Shaping a minibinder against DNA protection during starvation protein

The target is DNA protection during starvation protein: MGQKGKEISKLDHKWLLNELNKAYAFEWVVHYYASLAANIVSGLRTPVYQKIFEEAAEGELGHANRLAKRIAELGGEPPQTMAEIEKIAGFGKVNFPKNRSNIKGFIEVLIRMERHAIELYNDLSIKTHGKDIVTHELAEDLLAEEVAEEEEYENMLFFYDDEQFRGAAHDLDNIYIFGV

The starting binder, 71 residues long, is: NAADALLAELDREDITDEDLQALIKNLRALNAEAKDMEARGGKPSYIQPIKDGMADTMRQINALREALRRQ

Co-folded model of the target and the binder:
Amino acid sequence: MGQKGKEISKLDHKWLLNELNKAYAFEWVVHYYASLAANIVSGLRTPVYQKIFEEAAEGELGHANRLAKRIAELGGEPPQTMAEIEKIAGFGKVNFPKNRSNIKGFIEVLIRMERHAIELYNDLSIKTHGKDIVTHELAEDLLAEEVAEEEEYENMLFFYDDEQFRGAAHDLDNIYIFGV
Amino acid sequence: NAADALLAELDREDITDEDLQALIKNLRALNAEAKDMEARGGKPSYIQPIKDGMADTMRQINALREALRRQ
């Protein structure tokens, strides 16, 4: 990172790098679990949701890469091991439904992770505002993307809870024994 | 669209096979989801899998209808 680019950040760099490392670690955790969801879902709707979860996982990897670039610009490095990533992310235990055809349950796990990301980037955006405009812009952009993704998941859940669609989606989950 | 046409055709039939009923319910749900996502300008990378699933479900419906006619 250039000398001037570093100097215009008015935040403690150790604190800022720590916050960016938390975000980076969390994005890798979400990337892993979205990928896992894509690989273990079953049932009549597998071709649909496998691809959706794959797209979600790819998006989270993209977020991690953007954070790593900012970490490097500030003279830091991201967490160096998967053990550090798990520890730093601090999200806790992730439990996908034992019934792998319960698509609603998979979406519910992913939306909880999305909401955690929203809180994380909102906090980072507030704390960088007026103090580190480069990091603030990144946090704001990532926040907007996570808010949009929450809305996508909420609309997917709509099919299980809205009376207009409730019976169709729920009944398929209960009677799916076709195999794909 | 083709899903609307097939569903209208199936509505005129007295469908009693449970597997066919499940496929029809799935097609209805996917068709409604795709229309809703398009209407609200949803993410194209999420819409396309739903449309592909509709096409596949229609193929499964027609294959099962043919198999049932042979019995």

The target's site is largely helical. It includes a stretch from L44 to A56, an acidic cluster of E149, E151 and E152, and a mostly hydrophobic run that takes in F158, F159, F165 and L172. The binder meets it with its second and third helices and the loop between them. All structures and binding changes here are a computational model's predictions, not measurements. Each mutant is compared with the baseline, the best design so far, and every swap is in the binder.

What does N26Y do in the second helix? It scores about level with the baseline. The asparagine rests against the target's L44, but the mutant has no reliable modelled pose, so where the tyrosine goes is unknown. N26 stays.

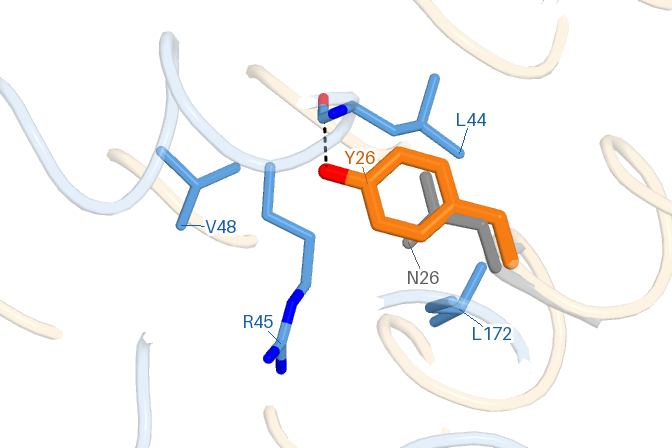
N26Y is shown near the target's L44, R45, V48 and L172, with the old side chain gray, the new one orange and target residues blue. Dashes in these pictures mark polar contacts in a single prediction; the text counts only contacts that most of the models share.

How does A22L, a turn earlier, fare? It is predicted to be tolerated, with no real gain. Alanine only grazes the target's L44, L172 and I175, while the longer leucine settles against I175. That hydrophobic contact apparently adds little, and the swap is set aside.

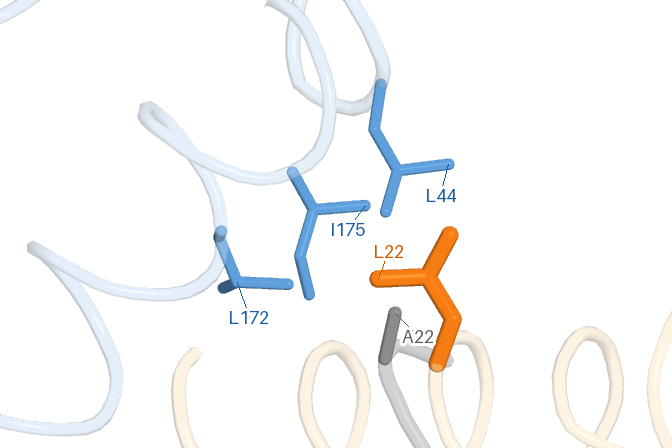
A22L is shown with the target's L44, L172 and I175.

What happens with P49I in the third helix? This mutant scores far above the baseline and replaces it. Isoleucine lies against the same target residues as proline, V48, K51 and I52, and the binder's S45 gains a hydrogen bond to the target's E55. The branched side chain may fit this patch more closely, and removing proline restores a backbone NH, which could steady the helix.

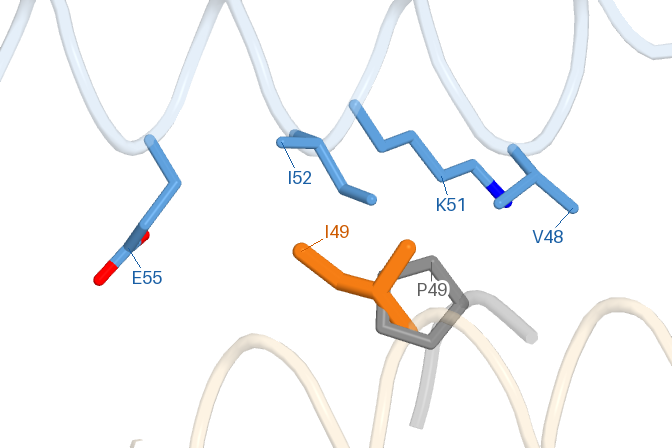
P49I is shown with the target's V48, K51, I52 and E55.

Now with I49 in place, what about Y46F nearby? By the model, it is less likely to bind. Phenylalanine keeps the tyrosine's packing against the target's I52, E55, E152 and M156, but loses touch with E149, hydrogen bond included. Since the side chains differ only by a hydroxyl, that bond probably matters. Y46 is retained.

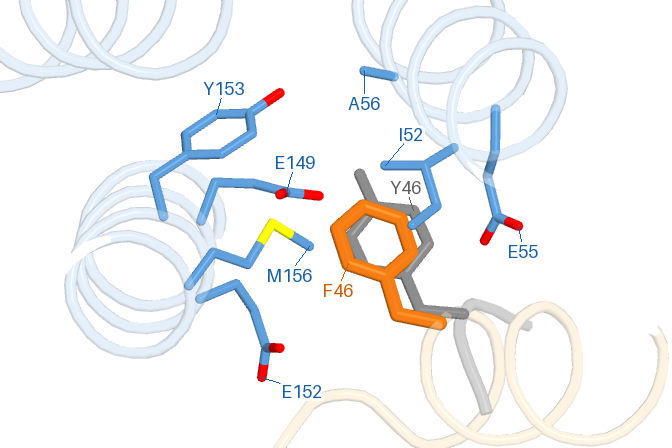
Y46F is shown among the target's I52, E55, E149, E152 and M156.

Does A32I, in the second helix, change the picture? The score hardly moves. Alanine skims the target's F159 and F165, whereas isoleucine leans on F165. Meanwhile F159 trades contact with the binder's D36 for contact with its A29. The rearrangement seems to bring no net benefit, and alanine stays.

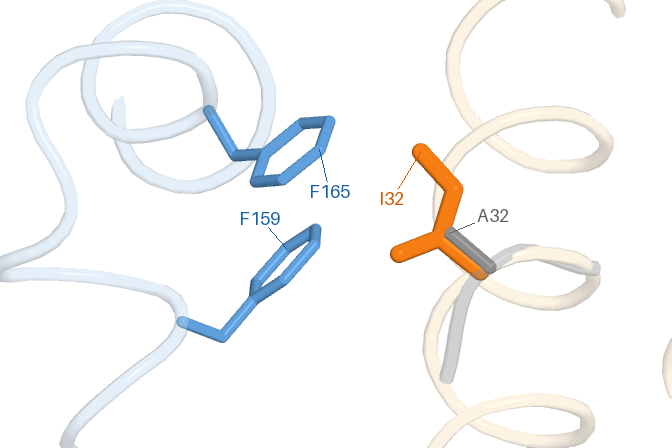
A32I is shown with the target's F159 and F165.

What comes of L64W, late in the third helix? It is predicted to be neutral and is not kept. Leucine just brushes the target's V180, and tryptophan finds no lasting partner. Elsewhere the binder's A29 replaces D36 against the target's F159, and its R40 reaches F158. Position 64 looks too peripheral for a large ring to help.

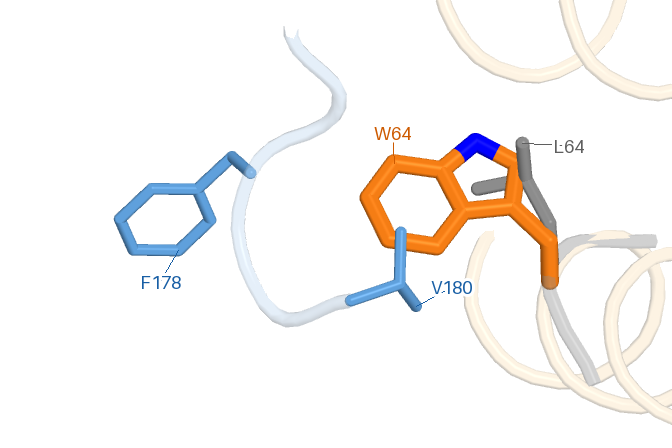
L64W is shown near the target's F178 and V180.

How do D19R and K43E fare together? The pair is predicted to be severely damaging and is dropped. In the baseline, D19 on the second helix touches the target's I177, while K43 in the loop forms a salt bridge with the target's E149 and a backbone hydrogen bond to E152. The mutant has no dependable pose. A glutamate might be repelled by that acidic cluster, but neither swap can be blamed separately.

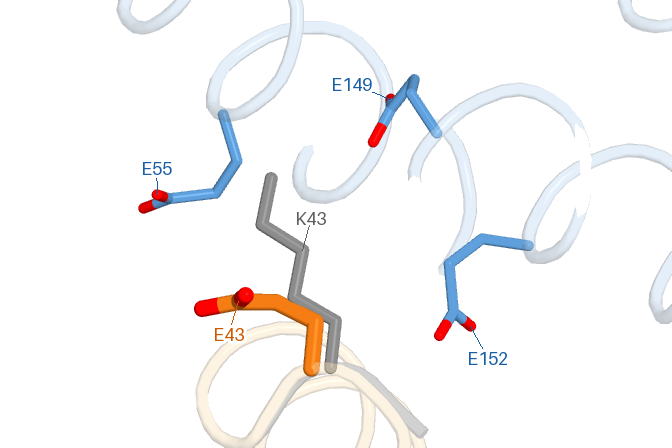
K43E is shown with the target's E55, E149 and E152.

And K25L with A29V, a turn apart on the second helix? Together they score above the baseline, and both are carried forward. Position 25 gives up a salt bridge with the target's D171 to pack against A168 and L172. Valine 29 meets those same residues, where alanine scarcely reached L172. A shared hydrophobic patch plausibly outweighs the lost charge pair, though each swap's share is unknown.

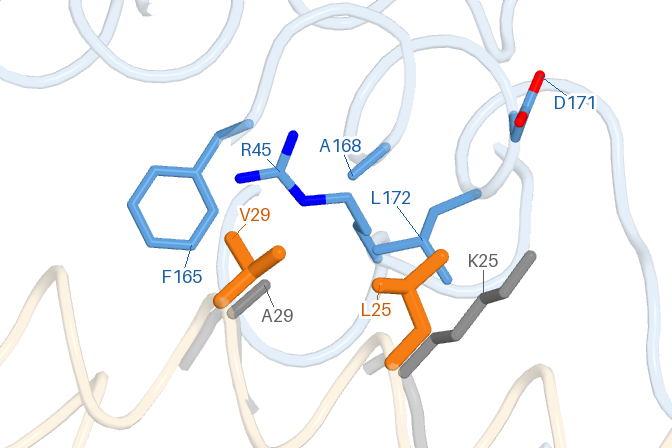
K25L and A29V are shown with the target's R45, F165, A168, D171 and L172.

What does A32D do on this new baseline? It is about as likely to bind, by the model, and is not adopted. Alanine now contacts the target's F159 and F165, while aspartate keeps only F159. With both isoleucine and aspartate tolerated, position 32 seems undemanding despite its aromatic neighbors.

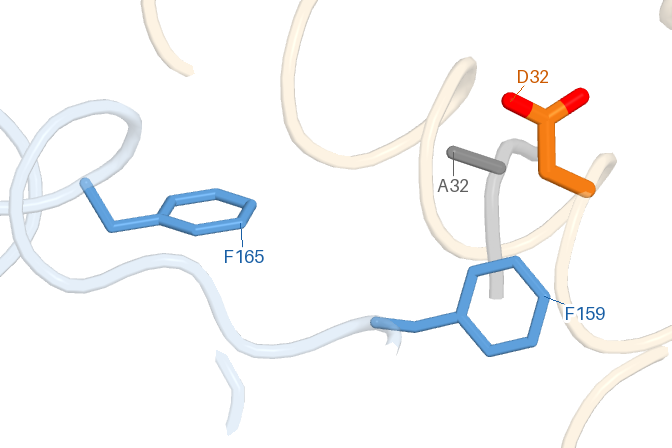
A32D is shown with the target's F159 and F165.

What if A32N comes with I49M? The mutant scores below the baseline, so neither swap stays. Asparagine holds the target's F165 but not F159, and methionine shifts from V48 toward E55 while keeping K51 and I52. The binder's N26, L30 and M37 lose their packing, though its R40, K43 and I50 gain contacts. The tolerance at 32 makes methionine the likelier cause, but this is not isolated.

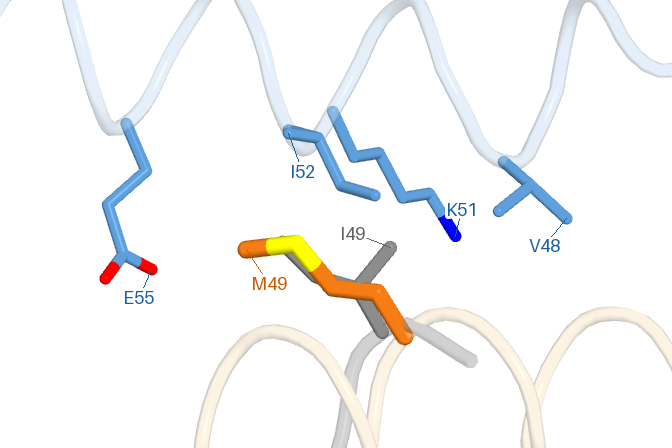
I49M is shown with the target's V48, K51, I52 and E55.

How does the second helix take D36F? The swap is predicted to be highly advantageous and joins the baseline. Aspartate hardly reaches the target's N155 and F159, whereas phenylalanine packs against N155, F158 and F159. The binder's R40 also gains a salt bridge with the target's E151, although its M37 loses M156. An aromatic ring probably suits this pair of target rings much better than a short, charged group.

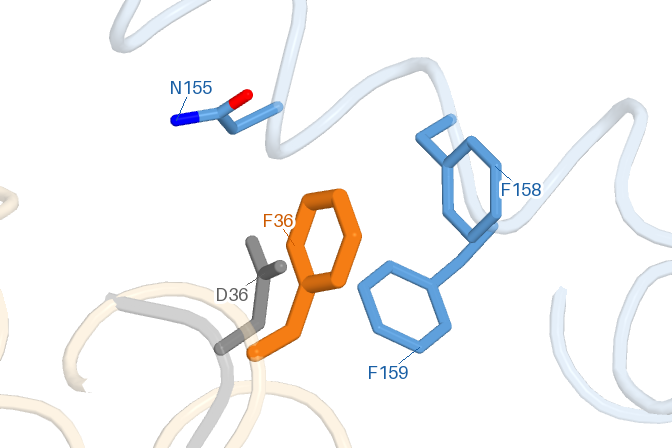
D36F is shown with the target's N155, F158 and F159.

What about F36D with M37F, which moves the ring along by one residue? This mutant is less likely to bind, by the model, and is discarded. The new F37 packs against the target's N155 and M156, which methionine only skimmed, but D36 touches just F159. The binder's R40 also loses its bonds to the target's E151 and N155. A ring at 37 apparently cannot make up for removing the one at 36.

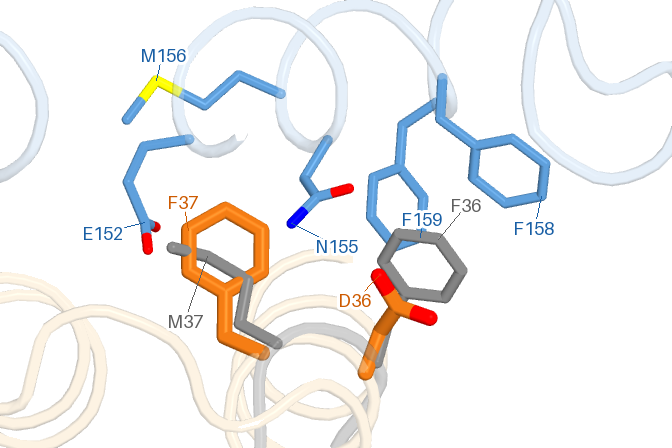
F36D and M37F are shown with the target's E152, N155, M156, F158 and F159.

What does S45K do at the start of the third helix? It scores far below the baseline. Serine hydrogen-bonds to the target's E55, while lysine merely lies against it, with no salt bridge despite their opposite charges. The spot may need a short side chain that places its polar group precisely, and S45 remains.

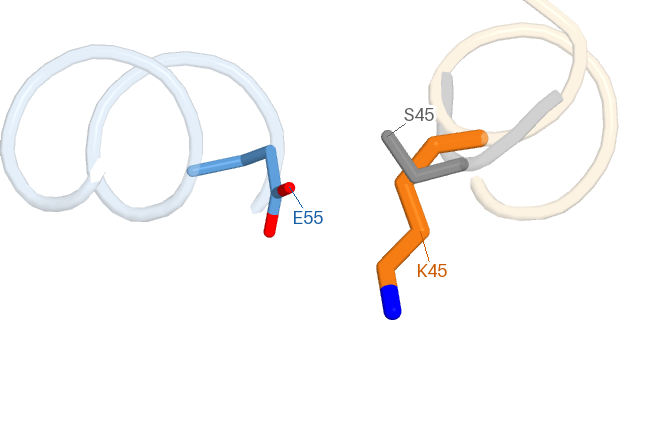
S45K is shown with the target's E55.

How does V29G fare alongside Q60R? The combination is predicted to be very damaging and is rejected. Glycine loses valine's hold on the target's L172 and only faintly touches F159 and F165, while the binder's F36 slips off F159. Arginine, on the third helix, packs against the target's V180, which glutamine only grazed. Glycine's missing side chain and poor helix-forming tendency could explain the drop, but the swaps are not separated.

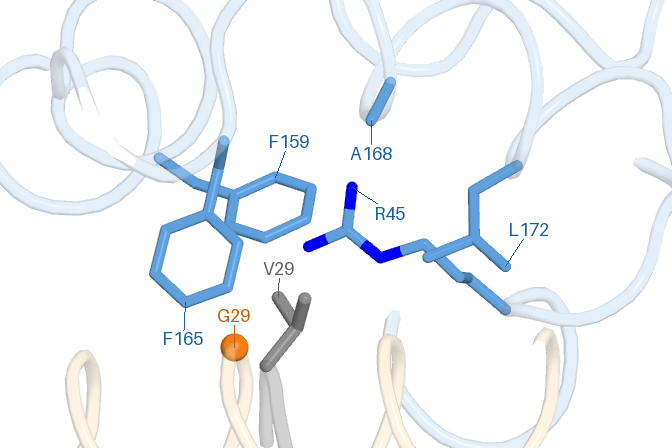
V29G is shown with the target's R45, F159, F165, A168 and L172.

Where does K43R, in the loop, come out? It scores below the baseline, so lysine stays. Arginine preserves the salt bridge with the target's E149 and the backbone bond and packing with E152, so its own contacts do not explain the result. Elsewhere the binder's M37 gains contact with the target's N155, but its R40 loses the salt bridge to E151, which may be the cost.

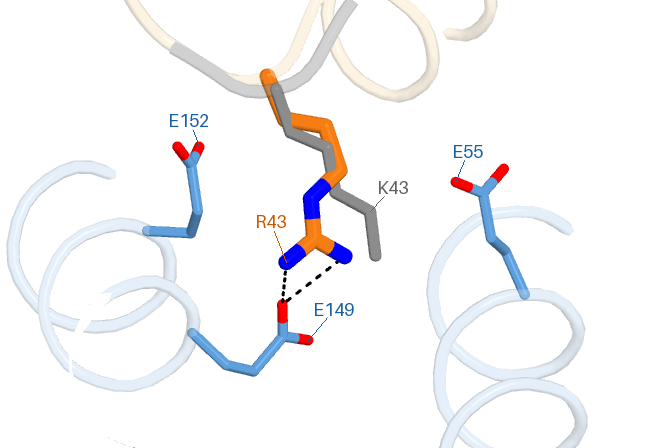
K43R is shown with the target's E55, E149 and E152.

What is the effect of Q60E? The model finds it less likely to bind, and it is not kept. Glutamine's slight touch on the target's V180 disappears, while the binder's K43 gains a salt bridge with the target's E55. These contacts offer little explanation, though added negative charge may be unwelcome against an acidic target.

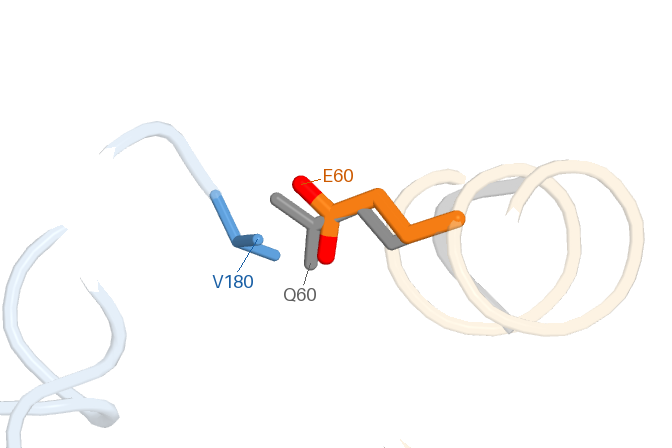
Q60E is shown near the target's V180.

How does L25N fare in the second helix? It is predicted to be damaging, and leucine is retained. Leucine packs against the target's A168 and L172, while the polar asparagine only brushes L172. This supports the idea that the patch favors a hydrophobic partner.

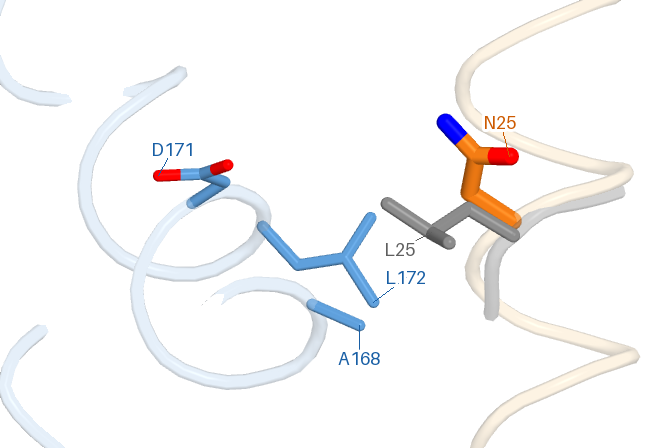
L25N is shown with the target's A168, D171 and L172.

The best design carries K25L, A29V, D36F and P49I, and it scores far above the start with a confidently predicted interface: NAADALLAELDREDITDEDLQALILNLRVLNAEAKFMEARGGKPSYIQIIKDGMADTMRQINALREALRRQ

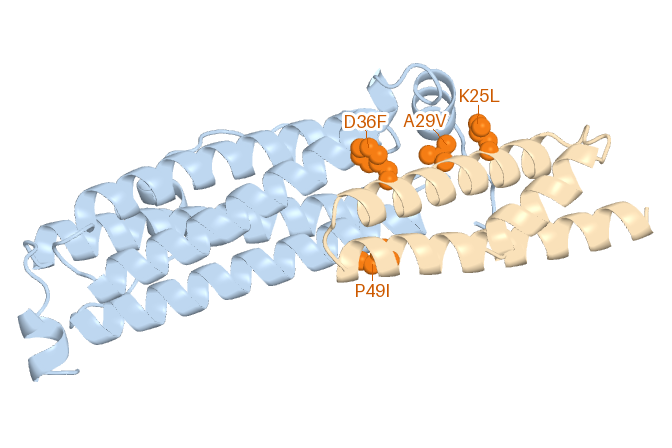
The final complex is shown with the target pale blue, the binder pale orange and the side chains that differ from the start as orange spheres.

For this target, the predictions favor hydrophobic side chains at the binder's nonpolar contact points. These are phenylalanine at 36 against the target's F158 and F159, isoleucine at 49 against V48, K51 and I52, and leucine at 25 with valine at 29 around L172. The acidic residues appear to want precise polar partners: the binder's S45 for E55, its Y46 hydroxyl and K43 for E149, and its R40 for E151. The binder's E33 also bonds to the target's R45 and Y49, though it is never varied.

Extra bulk at binder positions 22, 26, 32 and 64 brings no predicted gain. The predictions argue against lysine at 45, arginine at 43, asparagine at 25, glutamate at 60 and removing the hydroxyl at 46. Glutamate at 43, glycine at 29 and methionine at 49 are also suspect, though each appears only alongside another swap.